Q: The target is bacterial large ribosomal subunit protein uL22: MEAKAVARYIRMAPRKSRVIVDLIRGKYVDEAMETLRFTGRRAAGPVQKVLASAIANAKVKFDAKVDILYIKEAFVDKGPTLRRFMPRAMGRATRINKMTSHITVVVAERQ

The starting antibody Fv is: VH: EVQLVESGGGLVQPGKSLKLSCEASGFTFSKYFMHWVRQAPGRGLESVAYISSDGSIIKYADAVKGRFTVSRDNAKNLLFLQMNILKSEDTAMYYCARIHRGKAYWGQGTMVTVSS VL: DIQMTQSPSSLPASLGDRVTINCQASQDVYFFLNWYQQKPGKAPKLLIYYADNLADGVPSRFSGSGSGRDSSFTISSLESEDIGSYYCQQGYGGYITFGPGTKLEIK

Backbone model:
Amino acid sequence: MEAKAVARYIRMAPRKSRVIVDLIRGKYVDEAMETLRFTGRRAAGPVQKVLASAIANAKVKFDAKVDILYIKEAFVDKGPTLRRFMPRAMGRATRINKMTSHITVVVAERQ
Amino acid sequence: EVQLVESGGGLVQPGKSLKLSCEASGFTFSKYFMHWVRQAPGRGLESVAYISSDGSIIKYADAVKGRFTVSRDNAKNLLFLQMNILKSEDTAMYYCARIHRGKAYWGQGTMVTVSS
Amino acid sequence: DIQMTQSPSSLPASLGDRVTINCQASQDVYFFLNWYQQKPGKAPKLLIYYADNLADGVPSRFSGSGSGRDSSFTISSLESEDIGSYYCQQGYGGYITFGPGTKLEIK
């Protein structure tokens, strides 16, 4: 049995988020949370929240035993680029592109 | 059985130093993060320091940063707390603890009294 | 640091009573919340971990519930051996912190 959580539209480049999810893939969830606590990278916060959501989903879905949960899958998809316009003099606007990420974490009980 | 035994407590004057030790047995010490937790007389529990299994990750309570240093000797199964520039508010029972995955093991504690 | 509060700070109760202690965190700690019992002169004993799981050897009259910022601890029917102090402890936001404690006394 497994459970998933997805965080969409995270304002972070996918490459930066992938470094973090690669650190935690395959770990027990409490070990992963400790890893995320101490990494010091900006991407750790969103990943930690997604992991916490996946664990909560597992408890609802199959009454998961958290101490045997591990990270079965963790990956990052490129989200849409957020396009904004900044007002400039003489009625013109400058386009600003910001990349987003979708972070997915899947947890399962290890037998 | 898991055992944690603290030592090195005593009466010291403010501004002086003291080093606490914790001897671990009954488990593979080098695999576990370790904690120092203190409790002032009649008061609640306060986390003091935290050290990862290989010593590469260390955290301190704000009240002790710059004054206390945690370290470990995995070959000898020893955890240490070097306490410098002691203040009266550091007076407490100091516990060595292993808190991990729904298990928590505590020593009996060693008393540190900081008084003139 | 994540600040933890507990209520009440002192709780007189009679044998057989249902007793509830509340714990609040300054931010979301999800399920990363433990409950400890401490007898005078003794080290704390873990009762509940990850908000609602009984630790090994802990009687079923003890339970925990809640998540996020608000959690509670319940003794369904108070026994004389349950006298002592109770602490919540968060383990989510990195450095662990404890609540200020609740002293449980028999009337």
């Amino acid at each position: 049995m497994e459970a998933k959580a997805v965080a969409r539209y995270i304002r972070m480049a996918p490459r930066k988020s992938r470094v973090i999810v690669d650190l935690i893939r395959g770990k027990y969830v409490d070990e992963a949370m400790e890893t995320l606590r101490f990494t010091g990278r900006r991407a750790a916060g969103p990943v930690q929240k997604v992991l916490a959501s996946a664990i909560a989903n597992a408890k609802v879905k199959f009454d998961a035993k958290v101490d045997i949960l591990y990270i079965k899958e963790a990956f990052v998809d490129k989200g849409p680029t957020l396009r904004r316009f900044m007002p400039r003099a003489m009625g013109r606007a400058t386009r600003i592109n910001k990349m987003t990420s979708h972070i997915t974490v899947v947890v399962a009980e290890r037998q | 059985e898991v055992q944690l035994v603290e030592s090195g407590g005593g009466l010291v004057q403010p501004g002086k130093s003291l080093k606490l030790s914790c001897e671990a047995s009954g488990f593979t010490f080098s695999k576990y993060f370790m904690h120092w937790v203190r409790q002032a007389p009649g008061r609640g529990l306060e986390s003091v320091a935290y050290i990862s299994s290989d010593g590469s990750i260390i955290k301190y309570a704000d009240a002790v940063k710059g004054r206390f240093t945690v370290s470990r000797d995995n070959a000898k199964n020893l955890l240490f707390l070097q306490m410098n520039i002691l203040k009266s508010e550091d007076t407490a029972m100091y516990y060595c603890a292993r808190i991990h995955r729904g298990k928590a093991y505590w020593g009996q504690g060693t008393m540190v009294t900081v008084s003139s | 640091d994540i600040q933890m509060t507990q209520s009440p700070s002192s709780l007189p109760a009679s044998l057989g009573d249902r007793v509830t202690i509340n714990c609040q965190a300054s931010q979301d700690v999800y399920f990363f919340l433990n409950w400890y019992q401490q007898k005078p002169g003794k080290a704390p004993k873990l009762l509940i971990y990850y908000a609602d799981n009984l630790a090994d050897g802990v009687p079923s009259r003890f339970s925990g519930s809640g998540s996020g910022r608000d959690s509670s601890f319940t003794i369904s029917s108070l026994e004389s051996e349950d006298i002592g102090s109770y602490y919540c402890q968060q383990g989510y936001g990195g450095y662990i912190t404890f609540g200020p404690g609740t002293k449980l006394e028999i009337k």

How does it sit?

A: It lies across a mostly helical face. Light-chain Tyr30, Phe31, Phe32 and Tyr92 cover target Met33, Ala52 and Ile55, while the heavy chain meets target Glu34 and Phe38. Salt bridges join heavy-chain Arg101 to target Asp30, and light-chain Asp52 to target Lys59.

All structures and binding effects here are computed, not measured. Numbering is sequential along each chain, and residues without a chain label are the target's. Each variant is built on, and compared with, the reference: the best design so far.

Q: Light-chain Phe31 touches Ile55, and light-chain Tyr49 grazes Asp67. Suppose isoleucine and leucine, respectively, took their places. What would happen to binding?

A: Probably little change, so the reference stays. Isoleucine still meets Ile55, suggesting another hydrophobic side chain can serve, and the leucine gives up only a marginal contact.

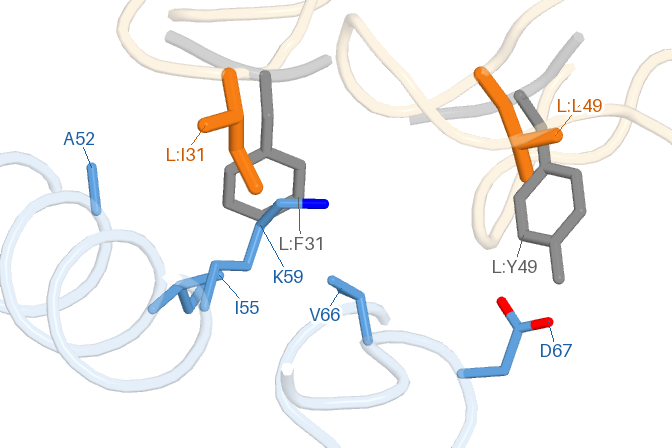
Light-chain Ile31 and Leu49 near target Ile55 and Asp67, with old side chains gray, new ones orange and target residues blue. Dashes in these pictures mark polar contacts in a single prediction; the text counts only contacts that most of the models share.

Q: Would isoleucine in place of light-chain Asp52, which pairs with Lys59, and arginine in place of light-chain Gly93, which brushes Arg37, compromise the hold?

A: Yes, a weaker hold is predicted. The salt bridge gives way to packing against Lys59 and Val66, the arginine brings like charge beside Arg37, and the binder shifts. Either change could be responsible.

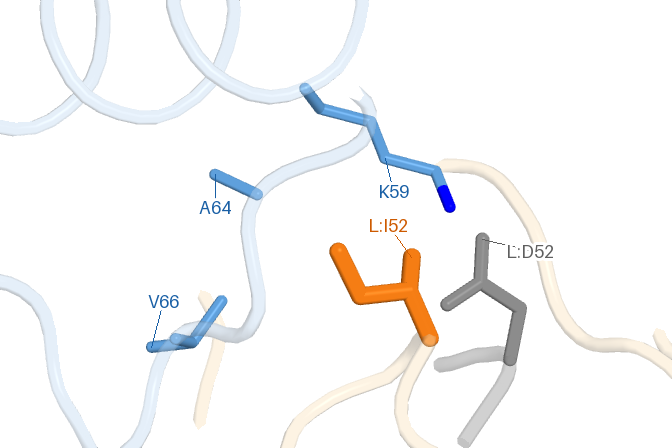
Light-chain Ile52 with target Lys59 and Val66.

Q: Heavy-chain Tyr50 hydrogen-bonds to Glu34 and touches Phe38; light-chain Gly91 bonds to Arg37 through its backbone. Do phenylalanine and histidine in their respective places improve binding?

A: No, predicted binding is on a par. Both hydrogen bonds disappear while the ring stays against Phe38, so neither bond seems essential.

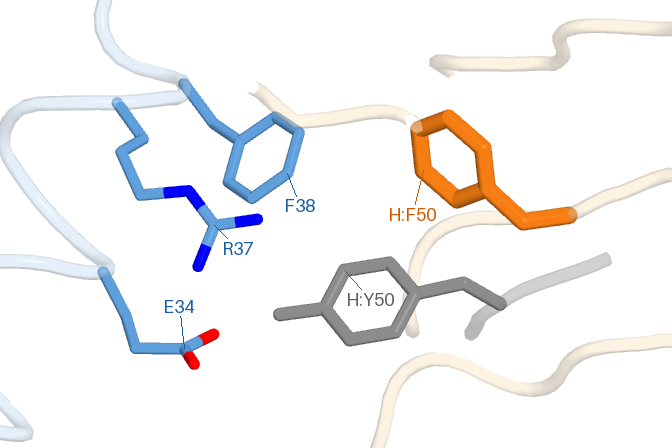
Heavy-chain Phe50 with target Glu34, Arg37 and Phe38.

Q: What would you expect from isoleucine in place of heavy-chain Phe33, against Glu34, and phenylalanine in place of light-chain Tyr92, against Met33?

A: Probably stronger binding, and both changes enter the reference. The isoleucine only skims Glu34, and the phenylalanine keeps Met33. Dropping a hydroxyl may suit that nonpolar neighbor, but the contacts show no clear gain.

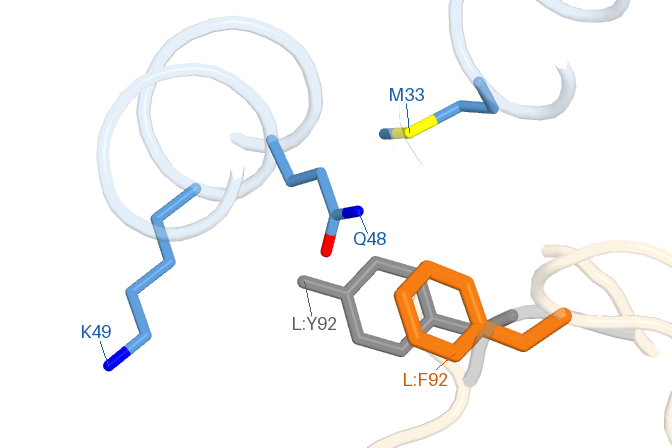
Light-chain Phe92 with target Met33, Gln48 and Lys49.

Q: Heavy-chain Ile57 rests on Phe38, and light-chain Phe31 now spans Ile55, Ala56 and Lys59. Tell me what valine and aspartate, respectively, do to affinity.

A: They lower it, as modelled. Valine retains Phe38. Aspartate pairs with Lys59 but abandons the hydrophobic patch, plausibly a poor trade, and light-chain Tyr50 loses its hydrogen bond to Asp30.

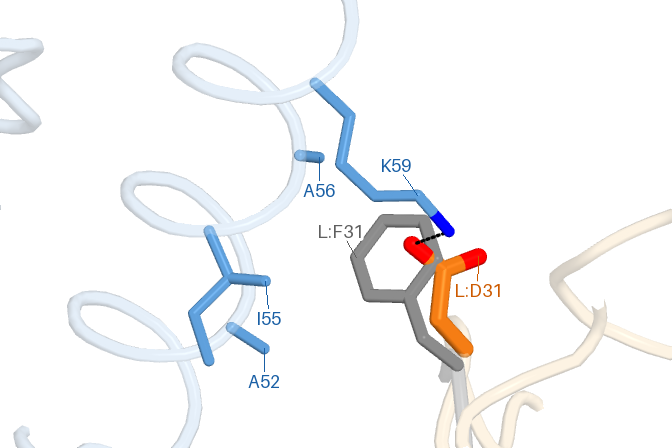
Light-chain Asp31 with target Ile55, Ala56 and Lys59.

Q: Heavy-chain Arg101 lies against Tyr28 and pairs with Asp30 and Glu31; light-chain Phe92 touches Met33. Valine and serine in their respective places would impair recognition. True?

A: True, and severely, by the prediction. No reliable bound arrangement emerges. Removing both a charge partner for the acidic patch and a ring against Met33 may be too much, though their shares cannot be separated.

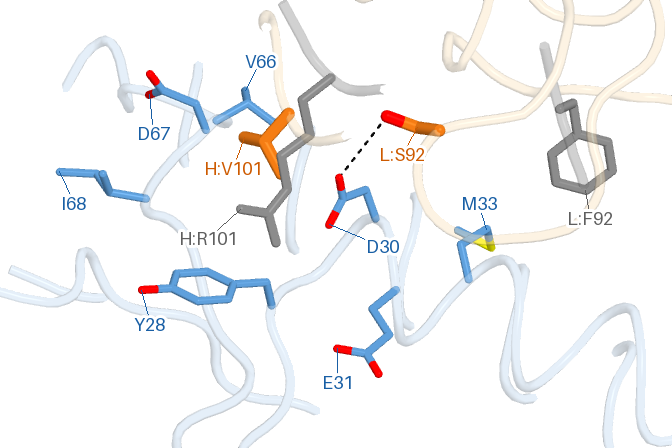
Heavy-chain Val101 and light-chain Ser92 with target Tyr28, Asp30, Glu31 and Met33.

Q: Suppose we put tyrosine in place of heavy-chain Ile57, on Phe38, and glutamate in place of light-chain Asp52, paired with Lys59. What happens?

A: Predicted binding barely moves, and the reference stands. Both interactions survive, so the lysine apparently accepts either acid.

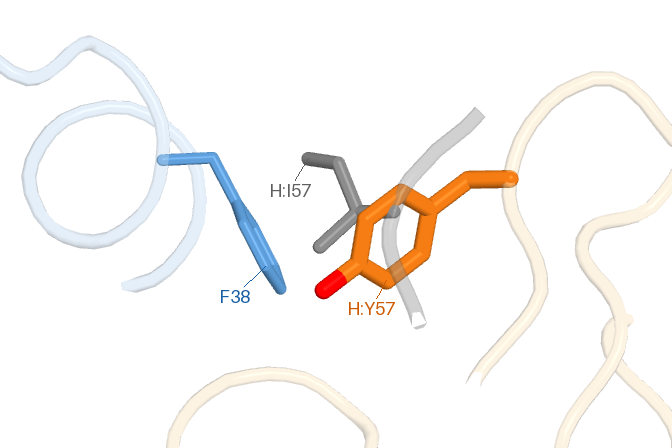
Heavy-chain Tyr57 with target Phe38.

Q: Would phenylalanine in place of that same heavy-chain Ile57, with asparagine in place of light-chain Phe31, on Ile55, Ala56 and Lys59, loosen the hold?

A: Yes, it likely would. The new ring meets Phe38, but asparagine finds no lasting partner. The binder shifts and light-chain Tyr50 again loses its Asp30 bond. Uncovering the hydrophobic patch is a plausible cause.

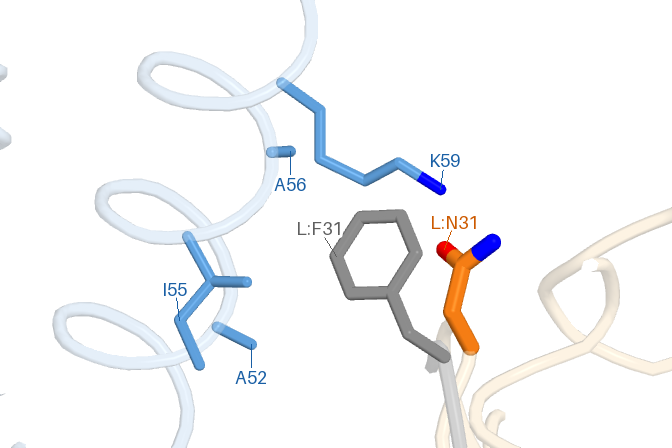
Light-chain Asn31 with target Ile55, Ala56 and Lys59.

Q: Is binding better with tyrosine in place of that light-chain Phe31 and alanine in place of light-chain Gly93, which grazes Arg37 and Phe38?

A: No, it is computed to be about level, so neither is kept. Tyrosine covers Ile55, Lys59 and Val66, probably doing the old ring's job, and alanine fits against Arg37.

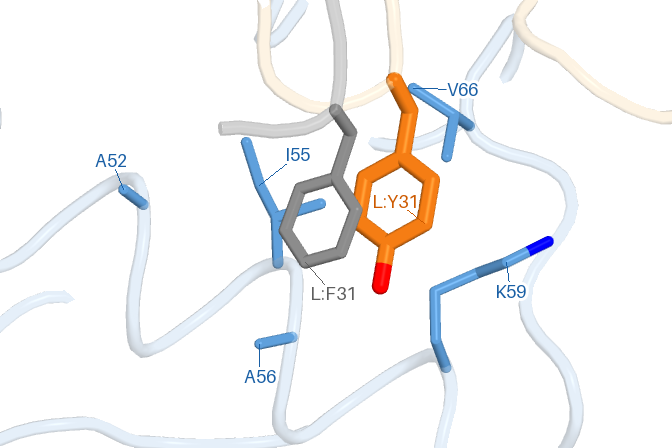
Light-chain Tyr31 with target Ile55, Lys59 and Val66.

Q: What do you expect from arginine in place of heavy-chain Ile57, on Phe38, and leucine in place of light-chain Ile96, which has no persistent target contact?

A: Binding probably strengthens, and this becomes the reference. Arginine lies against Phe38, where its charged group could favor the aromatic face. Leucine makes no stable contact but might act indirectly. Light-chain Tyr30 and Phe31 gain contacts while heavy-chain Tyr50 and Arg101 lose some, leaving the cause uncertain.

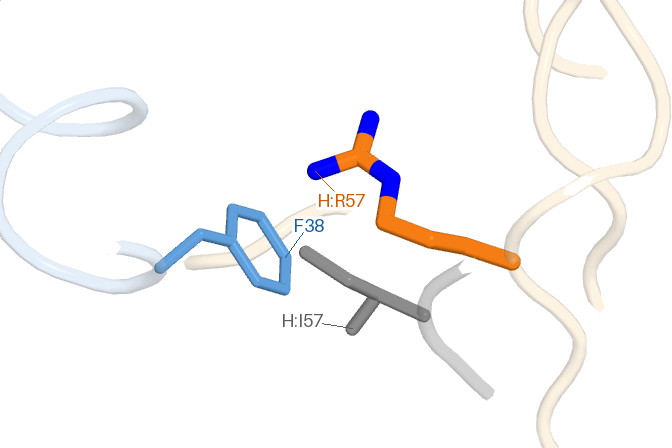
Heavy-chain Arg57 with target Phe38.

Q: Light-chain Tyr30 now touches Met33, Gln48 and Ala52; light-chain Phe31 touches Val29, Asp30, Met33, Ile55 and Val66. What do glutamate and glycine, respectively, do to affinity?

A: They are predicted to lower it sharply. Glutamate pairs with Lys49 and keeps Ala52, but glycine holds nothing and the binder moves. A salt bridge apparently cannot replace so much aromatic packing.

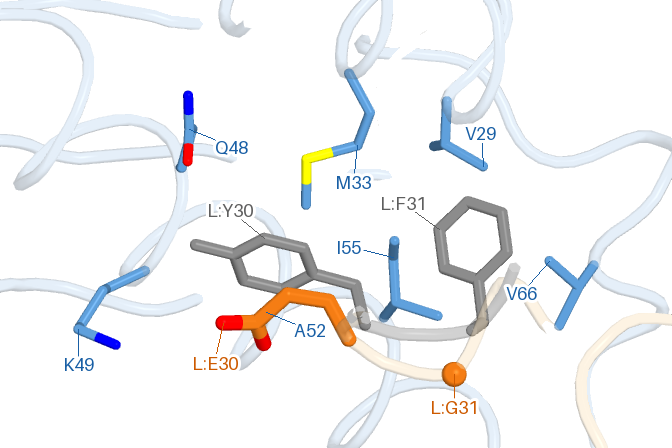
Light-chain Glu30 and Gly31 with target Met33, Lys49, Ala52 and Ile55.

Q: Phenylalanine in place of that light-chain Tyr30, plus asparagine in place of light-chain Tyr49, now hydrogen-bonded to Asp67, would impair recognition. True?

A: Not true; predicted recognition improves, and the reference takes both changes. The phenylalanine settles against Lys49 and Ala52, while the asparagine lets go of Asp67. The binder shifts, restoring heavy-chain packing on Phe38, Tyr28 and Asp30, although heavy-chain Arg101 loses its Asp30 salt bridge. Better overall seating may explain the gain.

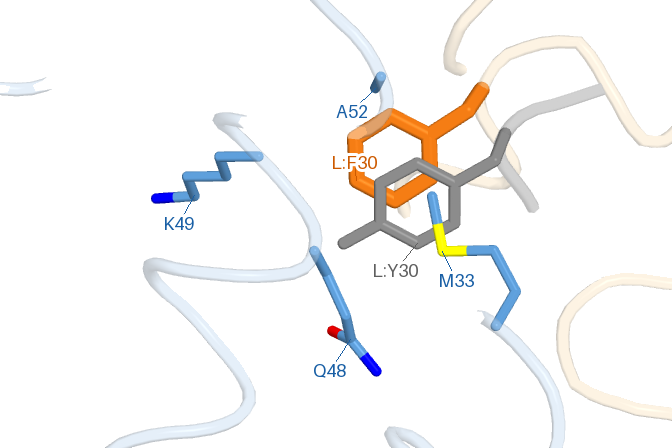
Light-chain Phe30 with target Lys49 and Ala52.

Q: Heavy-chain Tyr50 bonds to Glu34 and touches Phe38. Light-chain Tyr50 bonds to Asp30 and lies against it, Val66 and Asp67. Suppose they became aspartate and tryptophan, respectively?

A: Binding would probably weaken greatly. Aspartate loses both partners and may be repelled by Glu34. Tryptophan keeps the packing but not the hydrogen bond. Both losses could contribute.

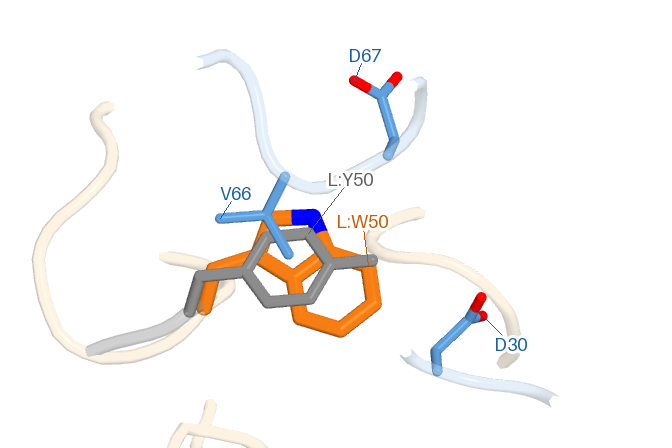
Light-chain Trp50 with target Asp30, Val66 and Asp67.

Q: Would arginine in place of that light-chain Tyr50 compromise the hold, alongside asparagine in place of light-chain Gly93, which skims Met33, Glu34, Arg37 and Phe38?

A: Yes, heavily, in the prediction. Arginine forms salt bridges with Asp30 and Asp67, asparagine only brushes Arg37, and the binder shifts, shedding light-chain packing on Arg37, Lys49 and Ala56. Fit may matter more here than added charge pairs.

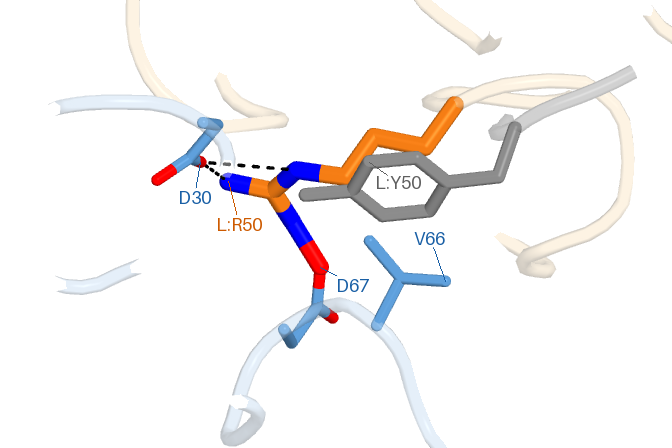
Light-chain Arg50 with target Asp30, Val66 and Asp67.

Q: Does binding improve with arginine in place of heavy-chain Tyr50, on Glu34 and Phe38, and tyrosine in place of light-chain Phe31, now on Ile55 and Ala56?

A: No, it is predicted to decline. Arginine pairs with Glu34 and keeps Phe38; tyrosine touches Ala56 and Lys59 but misses Ile55, which it covered when tolerated earlier. That loss, or removing the heavy-chain ring, may be the cost.

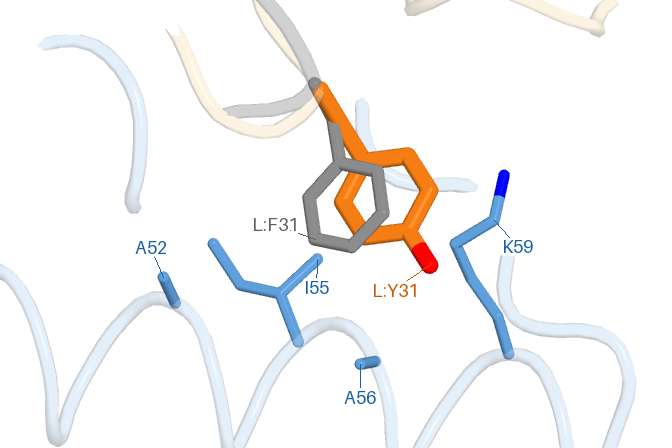
Light-chain Tyr31 with target Ile55, Ala56 and Lys59.

Q: What would you expect from phenylalanine in place of heavy-chain Arg57, on Phe38, and histidine in place of light-chain Phe32, on Asp30 and Met33?

A: Probably far weaker binding. Both keep their partners, though light-chain Ile2 loses its contact with Arg37. The contacts do not explain so large a drop; histidine may be too polar beside Met33.

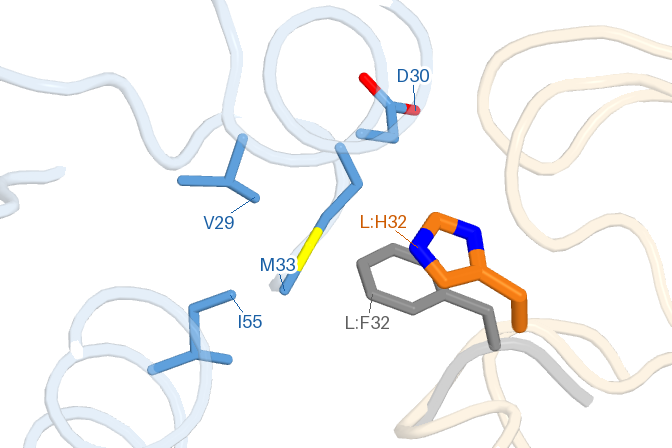
Light-chain His32 with target Asp30 and Met33.

Q: Which design is best overall?

A: The one carrying heavy-chain Ile33 and Arg57 with light-chain Phe30, Asn49, Phe92 and Leu96. It is predicted to bind far better than the start, with a confidently modelled interface: VH: EVQLVESGGGLVQPGKSLKLSCEASGFTFSKYIMHWVRQAPGRGLESVAYISSDGSRIKYADAVKGRFTVSRDNAKNLLFLQMNILKSEDTAMYYCARIHRGKAYWGQGTMVTVSS VL: DIQMTQSPSSLPASLGDRVTINCQASQDVFFFLNWYQQKPGKAPKLLINYADNLADGVPSRFSGSGSGRDSSFTISSLESEDIGSYYCQQGFGGYLTFGPGTKLEIK

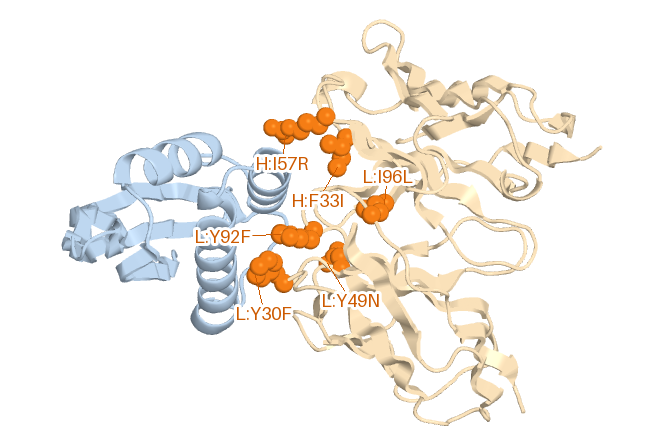
The final complex, with the target pale blue, the binder pale orange and side chains that differ from the start as orange spheres.

Q: What does this target want from a binder?

A: The predictions favor hydrophobic cover over Met33, Ala52, Ile55 and Ala56, best supplied here by phenylalanines at light-chain positions 30, 31, 32 and 92. Around the acidic Asp30 region, they favor heavy-chain Arg101 and the hydrogen-bonding light-chain Tyr50. Lys59 suits an acid at light-chain 52, while Phe38 suits an aromatic ring at heavy-chain 50 and arginine at heavy-chain 57.

They disfavor small or polar replacements for the light-chain phenylalanines, anything larger than alanine at light-chain 93, and giving up a well-seated ring for a salt bridge. Because the changes come in pairs, these preferences are inferences, with no single change isolated.